# Side-chain edits at the interface of a minibinder and a phage membrane lipoprotein

The target was a membrane lipoprotein from an unclassified Caudoviricetes phage, or possibly one domain of it: MMNKLLILIAALSTPAMAEPVSCDAIGQVAESIMMARQAEQPISKVMALVDGHGMSAVKPLVIEAYKRSSYSTESYQKKAIAEFRNDIELICYEGK

The starting binder had 81 residues: NEKEEEERKIFRLKAKILILYIKIIVLEAKLAKAKKEAKRGGSERIRKRIRRLKKAIRKARRKLIKLELELAEEEKKAAEQ

Folding the sequences together gives this model.
Amino acid sequence: MMNKLLILIAALSTPAMAEPVSCDAIGQVAESIMMARQAEQPISKVMALVDGHGMSAVKPLVIEAYKRSSYSTESYQKKAIAEFRNDIELICYEGK
Amino acid sequence: NEKEEEERKIFRLKAKILILYIKIIVLEAKLAKAKKEAKRGGSERIRKRIRRLKKAIRKARRKLIKLELELAEEEKKAAEQ
């Protein structure tokens, strides 16, 4: 279910009077989160960082990343990271 | 509009800071693993990896300091409005 991600991206975009948060910026956050998942960092550690830096709005993104598998080889890890970032950027572009 | 632009700039700085903190925890996990491997039988390959990881962590921490100062400046401006 991607409804939570659509809500996240809409919430990160401001109304028509100001330039919205770029899909590249959202993609960079997604990439970073999946890197933590592929390094097998506990979700609670990532959630604590999100809370501690005033970024609680991205918690749905953390949840989606952690629903995906992690891999033991660097090539599969890099693929998983790129695929997740691309999926999030696609949703962002579709919401524009 | 000025308030919205300021809030957006603050959000972007917070996102960059979060990205760097996550990067650092990932790099530190990789460094710990590399150090453990080196204890069992160090090689030039693993020692080179340790040096690269330490360098990457230092670079990320320096950038973090700059961004945290920028965020503090922007939050001060927002509070004065």
């Amino acid at each position: 279910m991607m409804n939570k991600l659509l809500i996240l991206i809409a919430a990160l975009s401001t109304p028509a009077m100001a330039e919205p948060v770029s899909c590249d910026a959202i993609g960079q956050v997604a990439e970073s989160i999946m890197m933590a998942r592929q390094a097998e960092q506990p979700i609670s550690k990532v959630m604590a960082l999100v809370d501690g830096h005033g970024m609680s709005a991205v918690k749905p993104l953390v949840i989606e990343a952690y629903k995906r598998s992690s891999y033991s080889t660097e090539s599969y890890q890099k693929k998983a990271i790129a695929e997740f970032r691309n999926d999030i950027e696609l949703i962002c572009y579709e919401g524009k | 509009n000025e308030k919205e632009e300021e809030e957006r700039k603050i959000f972007r700085l917070k996102a960059k800071i979060l990205i760097l903190y996550i990067k650092i925890i990932v790099l530190e996990a990789k460094l710990a693993k590399a150090k453990k491997e080196a204890k069992r039988g160090g090689s030039e390959r693993i020692r080179k990896r340790i040096r690269r990881l330490k360098k990457a962590i230092r670079k990320a921490r320096r950038k973090l300091i700059k961004l945290e100062l920028e965020l503090a400046e922007e939050e001060k401006k927002a509070a004065e409005q």

The site was largely helical, with target Gln28 to Ala39 on one side and Lys45 to Val58 on the other, extending toward Leu12 and the loop around Val21. The binder met it through its first helix. All structures and changes in binding described here were predicted, not measured. Each design edited the best binder so far, called the incumbent, and was compared with it.

## The hydrophobic surface around target Met55

The first design changed binder Phe11 to Leu and Leu18 to Ala. Phe11 had rested against target Leu12, Val21 and Met55, and Leu18 against Leu49, Val50 and Met55. The predicted grip on the target loosened sharply. Leu11 only grazed Met55, and Ala18 reached nothing but that residue. Shrinking both side chains probably left this nonpolar surface poorly covered.

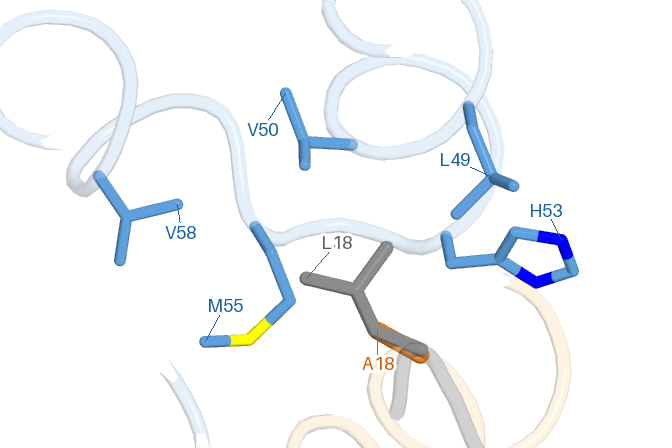
Leu18 to Ala near target Leu49, Val50 and Met55, with the old side chain gray, the new one orange and target residues blue. These views use one predicted model apiece and draw its polar contacts as dashes; a bond that most other predictions lack is treated as absent in the text.

The next design combined Phe11 to Arg with Tyr21 to His; the tyrosine had lain against target Leu49 and His53. This binder was predicted to grip much worse. His21 kept both neighbours and hydrogen-bonded to His53, whereas Arg11 found no stable partner. A charged group in place of the ring was the likelier cause.

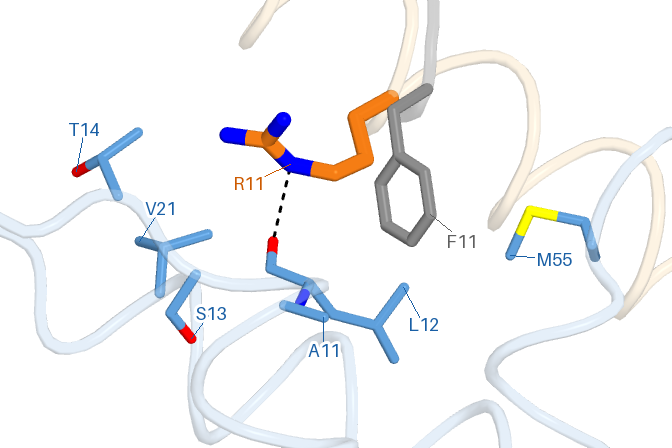
Phe11 to Arg, with target Leu12, Val21 and Met55.

Lys14, which touched target Met55, was then changed to Glu, together with Tyr21 to Leu. Predicted binding was greatly diminished. Glu14 touched Met55 and hydrogen-bonded to His53, and Leu21 retained the tyrosine's partners. Local contacts did not explain the loss, although the charge reversal may have contributed.

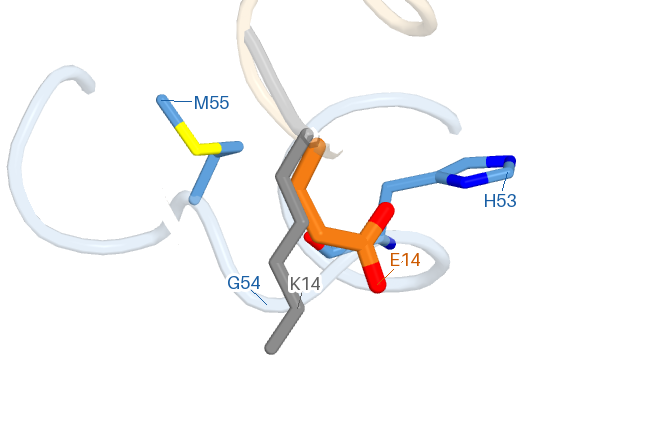
Lys14 to Glu beside target His53, Gly54 and Met55.

Lys14 to Glu was also paired with Ile19 to Leu. Ile19 had lain against target Gln28, Val29 and Ser32, with its backbone hydrogen-bonded to Ser32. With these edits, the binder was expected to fall far short of the incumbent. Glu14 bonded to His53 but left Met55, Leu19 kept only Val29, and binder Phe11 lost Leu12 and Val21. Both glutamate designs had fared badly, suggesting that an acid suited position 14 poorly.

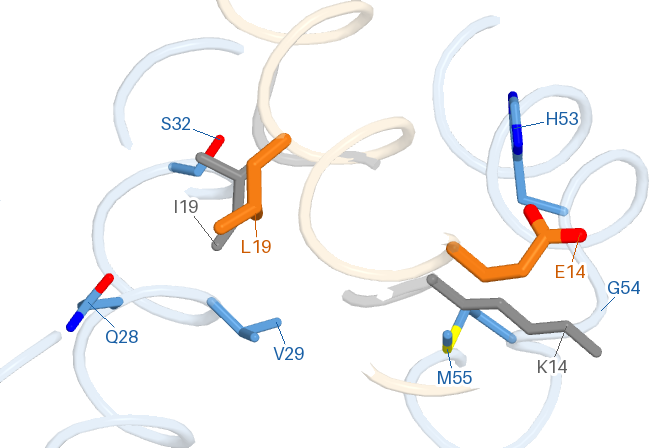
Ile19 to Leu and Lys14 to Glu, with target Gln28, Val29, Ser32, His53 and Met55.

Another design changed Ile19 to Phe and Asn1, which had no lasting target contact, to Lys. The modelled complex seemed more loosely bound. Lys1 remained free, while Phe19 met target Gln28, Ser32 and Met35, and the binder shifted on the target. The bulky ring may have required a less favorable seating.

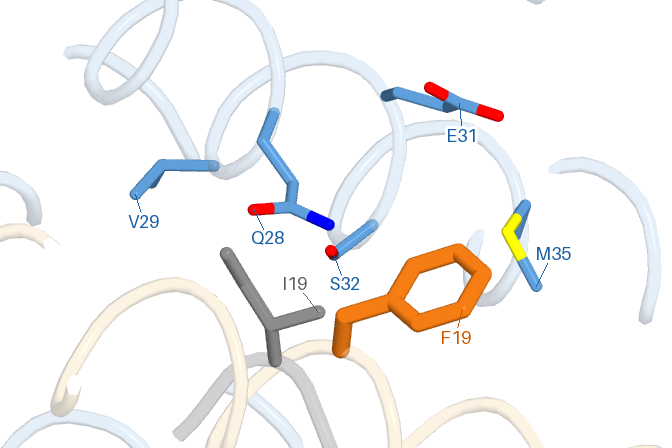
Ile19 to Phe, with target Gln28, Val29, Ser32 and Met35.

Phe11 to Leu returned alongside Glu4 to Trp, at a position that had only brushed target Met17. Adding these edits was predicted to weaken binding. Trp4 made no lasting contact, and Leu11 held Val21 and Met55 but not Leu12. The loss was milder than in the first design, hinting that removing Leu18 had carried its own cost.

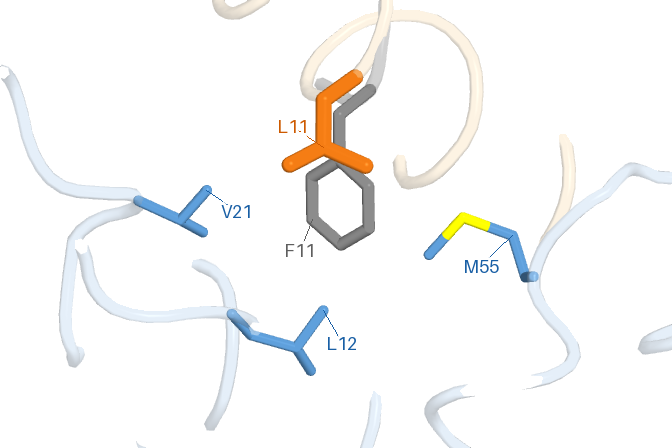
Phe11 to Leu, with target Leu12, Val21 and Met55.

Lys14, beside target Met55, was next changed to Arg, with Leu67 to Ala in the second helix, where the leucine had no target partner. The predicted grip tightened, and this design became the incumbent, carrying both edits forward. Arg14 lay against Gly54 as well as Met55, while Ala67 stayed clear of the target. Arginine's broad, flat end plausibly covered more surface while preserving the charge, although neither edit was tested alone.

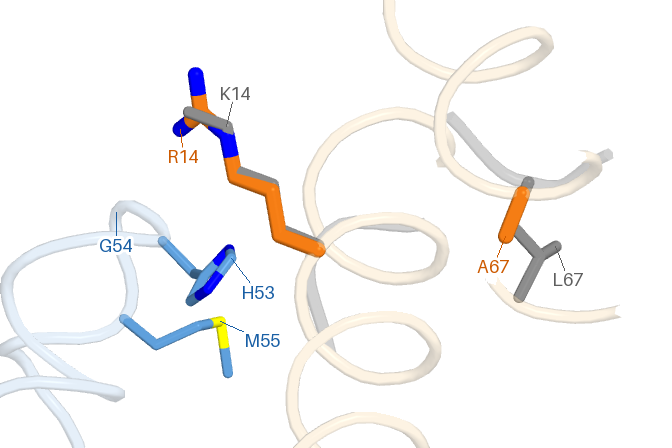
The Lys14 to Arg and Leu67 to Ala design, with target His53, Gly54 and Met55.

## The middle of the binding helix and its flanks

Arg14 to Asp was combined with Ile22 to Thr. The arginine had covered target Gly54 and Met55, and the isoleucine Ser32, Ile33 and Ala36. This binder was predicted to hold the target far less well. Asp14 scarcely reached His53 and Met55, and Thr22 kept only Ser32. Both replacements were smaller, and the acid at position 14 echoed the earlier losses.

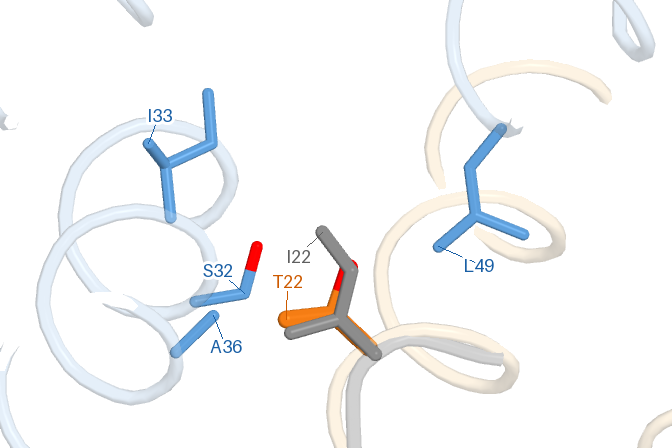
Ile22 to Thr, with target Ser32, Ile33 and Ala36.

The following design changed Tyr21, against target Leu49 and His53, to Leu, and Ala29, at the fringe of Gln41, to Glu. Predicted binding was preserved, and the incumbent stayed. Leu21 touched only His53, while Glu29 hydrogen-bonded to Gln41. Unless these effects cancelled, the tyrosine was dispensable, pointing to Glu14 as the trouble in the earlier Leu21 design.

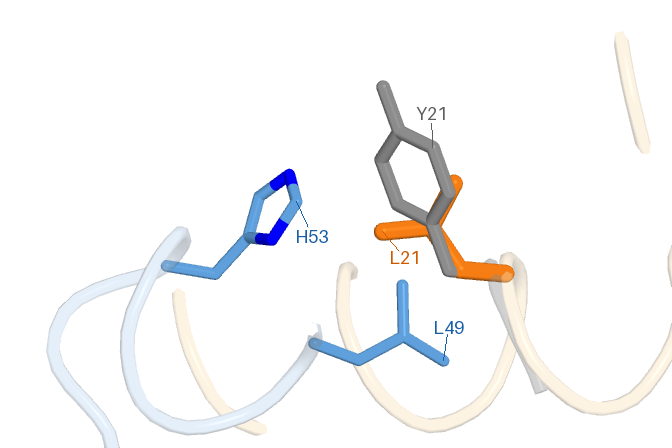
Tyr21 to Leu, with target Leu49 and His53.

Tyr21 to Glu was paired with Ile22 to Val, altering the side chains that faced target Leu49 and His53, and Ser32, Ile33 and Ala36, respectively. The binder was expected to track the incumbent closely. Glu21 kept its neighbours and hydrogen-bonded to His53. Val22 retained only Ser32, as threonine had, so that reduced contact alone seemed unlikely to explain the large loss with Asp14 and Thr22.

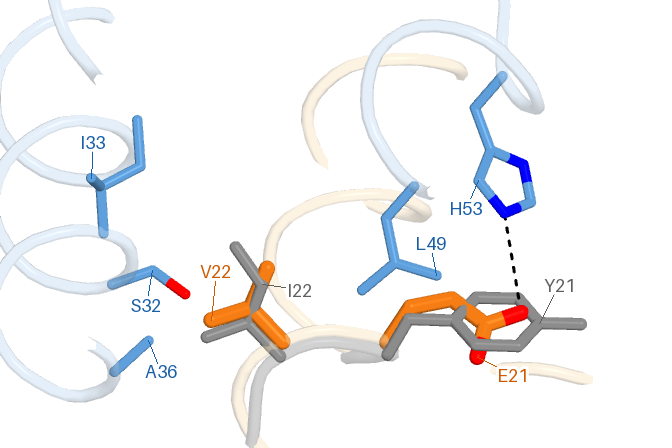
Ile22 to Val and Tyr21 to Glu, with target Ser32, Ile33, Ala36, Leu49 and His53.

Phe11 to Tyr added a hydroxyl to the ring facing target Leu12, Val21 and Met55, and came with Ala29 to Ser near Gln41. The modelled complex seemed much more loosely bound. Tyr11 kept Val21 and Met55 but lost Leu12, while Ser29 hydrogen-bonded to Gln41. The hydroxyl may have been costly to accommodate among nonpolar neighbours.

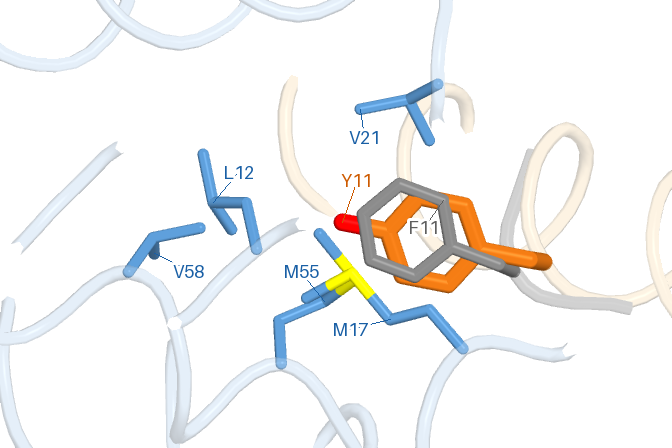
Phe11 to Tyr, with target Leu12, Val21 and Met55.

Leu18, set against target Leu49, Val50 and Met55, was changed to Phe, together with Tyr21 to Arg beside Leu49 and His53. These edits were expected to make binding weaker. Phe18 additionally reached Ile33 and Arg21 hydrogen-bonded to His53, but binder Phe11 and Arg14 both lost Met55. The larger ring perhaps displaced its neighbours, though a cost from Arg21 could not be excluded.

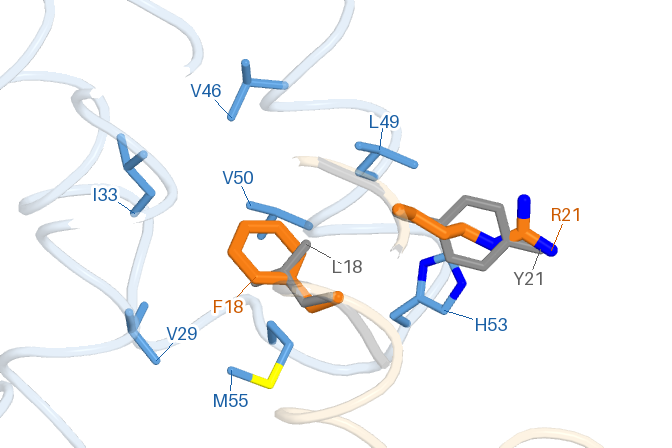
Leu18 to Phe and Tyr21 to Arg, with target Ile33, Leu49, Val50, His53 and Met55.

Ile19 to His and Tyr21 to Met altered opposite flanks, which had met target Gln28, Val29 and Ser32, and Leu49 and His53. The predicted grip neither tightened nor loosened. His19 hydrogen-bonded to Ser32 and touched Met35, and Met21 kept the tyrosine's partners. Binder Leu18 lost Leu49 and Met55 while Phe11 gained Ala25 and Val29, so gains and losses may have balanced.

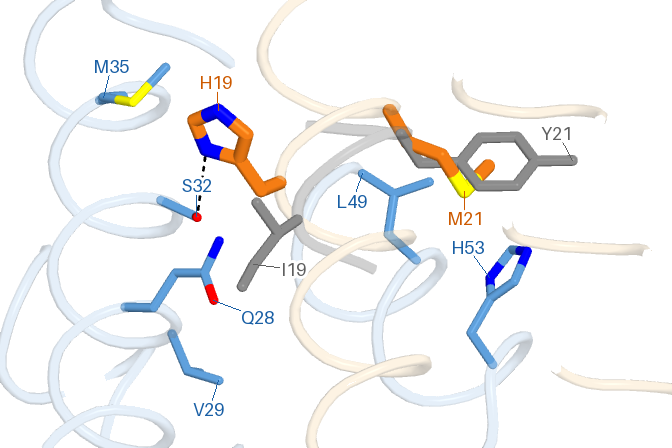
Ile19 to His and Tyr21 to Met, with target Ser32, Met35, Leu49 and His53.

## The ends of the contact surface

The next design changed Arg14, over target Gly54 and Met55, to Asn, and Val26, against Met35, Ala36 and Ala39, to Asn. It was predicted to grip the target much worse. Asn14 kept only Met55, and Asn26 traded nonpolar contact for hydrogen bonds to Gln41 and the Met35 backbone. Those bonds apparently did not repay the lost packing and charge.

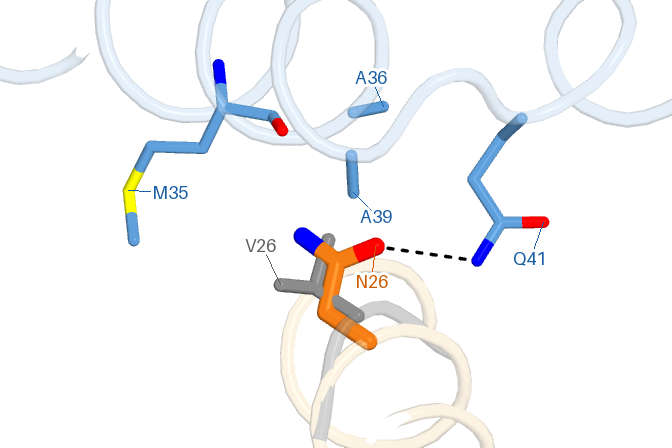
Val26 to Asn, with target Met35, Ala36, Ala39 and Gln41.

Glu4 to Ala was combined with Phe11 to Thr. The glutamate had skimmed target Ala16, Met17 and Ala18, and the ring had covered Leu12, Val21 and Met55. Predicted binding was diminished. Ala4 remained marginal and Thr11 had no lasting partner, probably being too short to reach the hydrophobic patch.

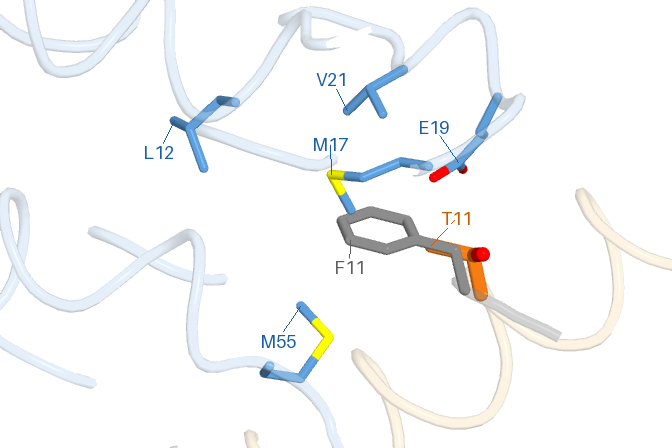
Phe11 to Thr, with target Leu12, Val21 and Met55.

Arg14 to Thr and Tyr21 to Gly shortened the side chains over target Gly54 and Met55, and Leu49 and His53. The binder was expected to underperform the incumbent by a wide margin. Thr14 kept only Met55, Gly21 hardly reached Leu49, and binder Ile25 lost Leu49. Position 14 had again given up a long basic residue, and glycine may also have destabilized the helix.

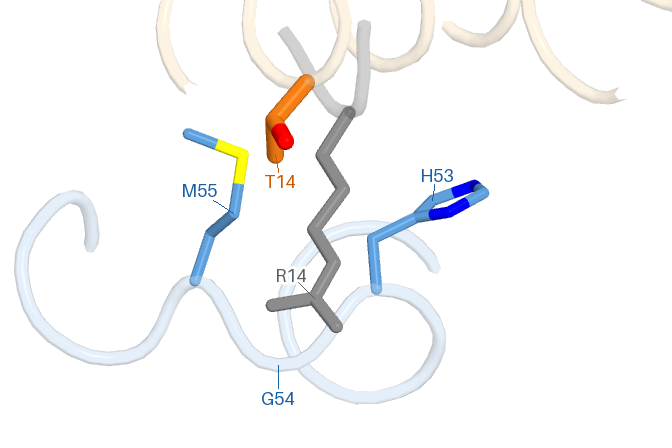
Arg14 to Thr, with target His53, Gly54 and Met55.

## The flank near target Gln28 and the binder's second helix

Ile19, against target Gln28, Val29 and Ser32, was changed to Arg, along with Ala29 to Ser near Gln41. The modelled complex seemed just as tightly bound, and the incumbent was retained. Arg19 kept the isoleucine's partners and hydrogen-bonded to Gln28, its long stem plausibly standing in for the nonpolar side chain. Ser29 made only glancing contacts, and its apparent harmlessness implicated Tyr11 in their earlier pairing.

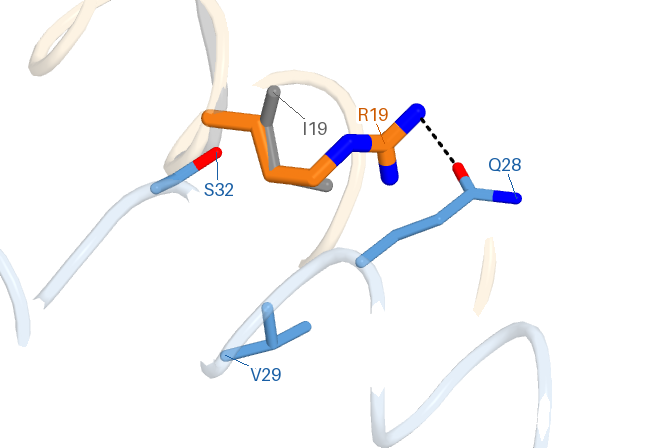
Ile19 to Arg, with target Gln28, Val29 and Ser32.

Leu64 to Ala and Leu69 to Arg altered second-helix residues that had no lasting contact with the target. Adding them was predicted to make binding tighter, and this design became the incumbent. Neither new residue engaged the target, so contacts did not explain the gain; an effect on the binder's own fold or charge was possible.

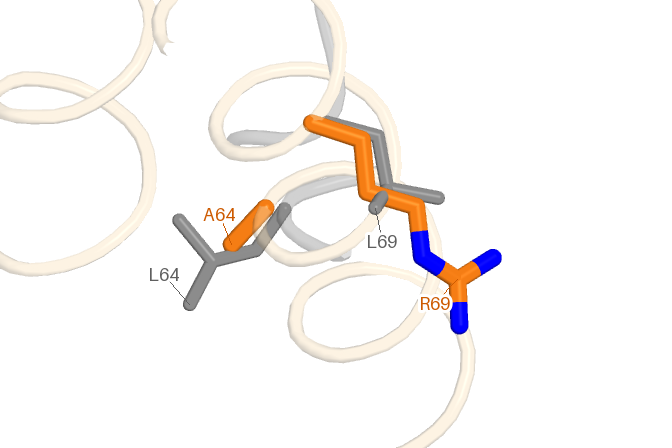
Leu64 to Ala and Leu69 to Arg, with no target residue near enough to be drawn.

## What the target wants from a binder

The best design overall carried Lys14 to Arg, Leu64 to Ala, Leu67 to Ala and Leu69 to Arg, and was predicted to bind better than the start, with a confidently modelled interface: NEKEEEERKIFRLRAKILILYIKIIVLEAKLAKAKKEAKRGGSERIRKRIRRLKKAIRKARRKAIKAERELAEEEKKAAEQ

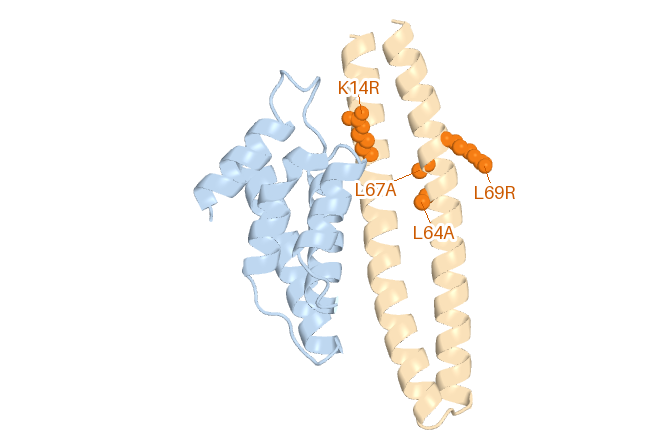
The final complex, with the target pale blue, the binder pale orange and side chains that differ from the start as orange spheres.

Because edits came in pairs, preferences at single positions remained inferences. The predictions favored a nonpolar stripe along the first helix, with Phe11 against target Val21 and Met55, and Leu18 against Leu49, Val50 and Met55. Every design replacing either was predicted to bind more weakly. At binder position 14 they favored a long, positive side chain, preferably arginine, over target Gly54 and Met55.

Binder Ile22 and Val26 continued the stripe along target Ser32 to Ala39, with valine apparently acceptable at 22. Binder Arg8, Ile17 and Ile25 also made contact but were never edited. The flanks were more permissive: His or Arg at binder position 19, Leu, Glu or Met at 21, and Glu or Ser at 29 all appeared in designs with unchanged predicted binding.

The predictions argued against acidic or short residues at 14, smaller or more polar residues at 11, resizing Leu18 and, less certainly, Phe at 19. They did not reward new hydrogen bonds on their own, and favored keeping the target's hydrophobic surface covered by side chains that fit it.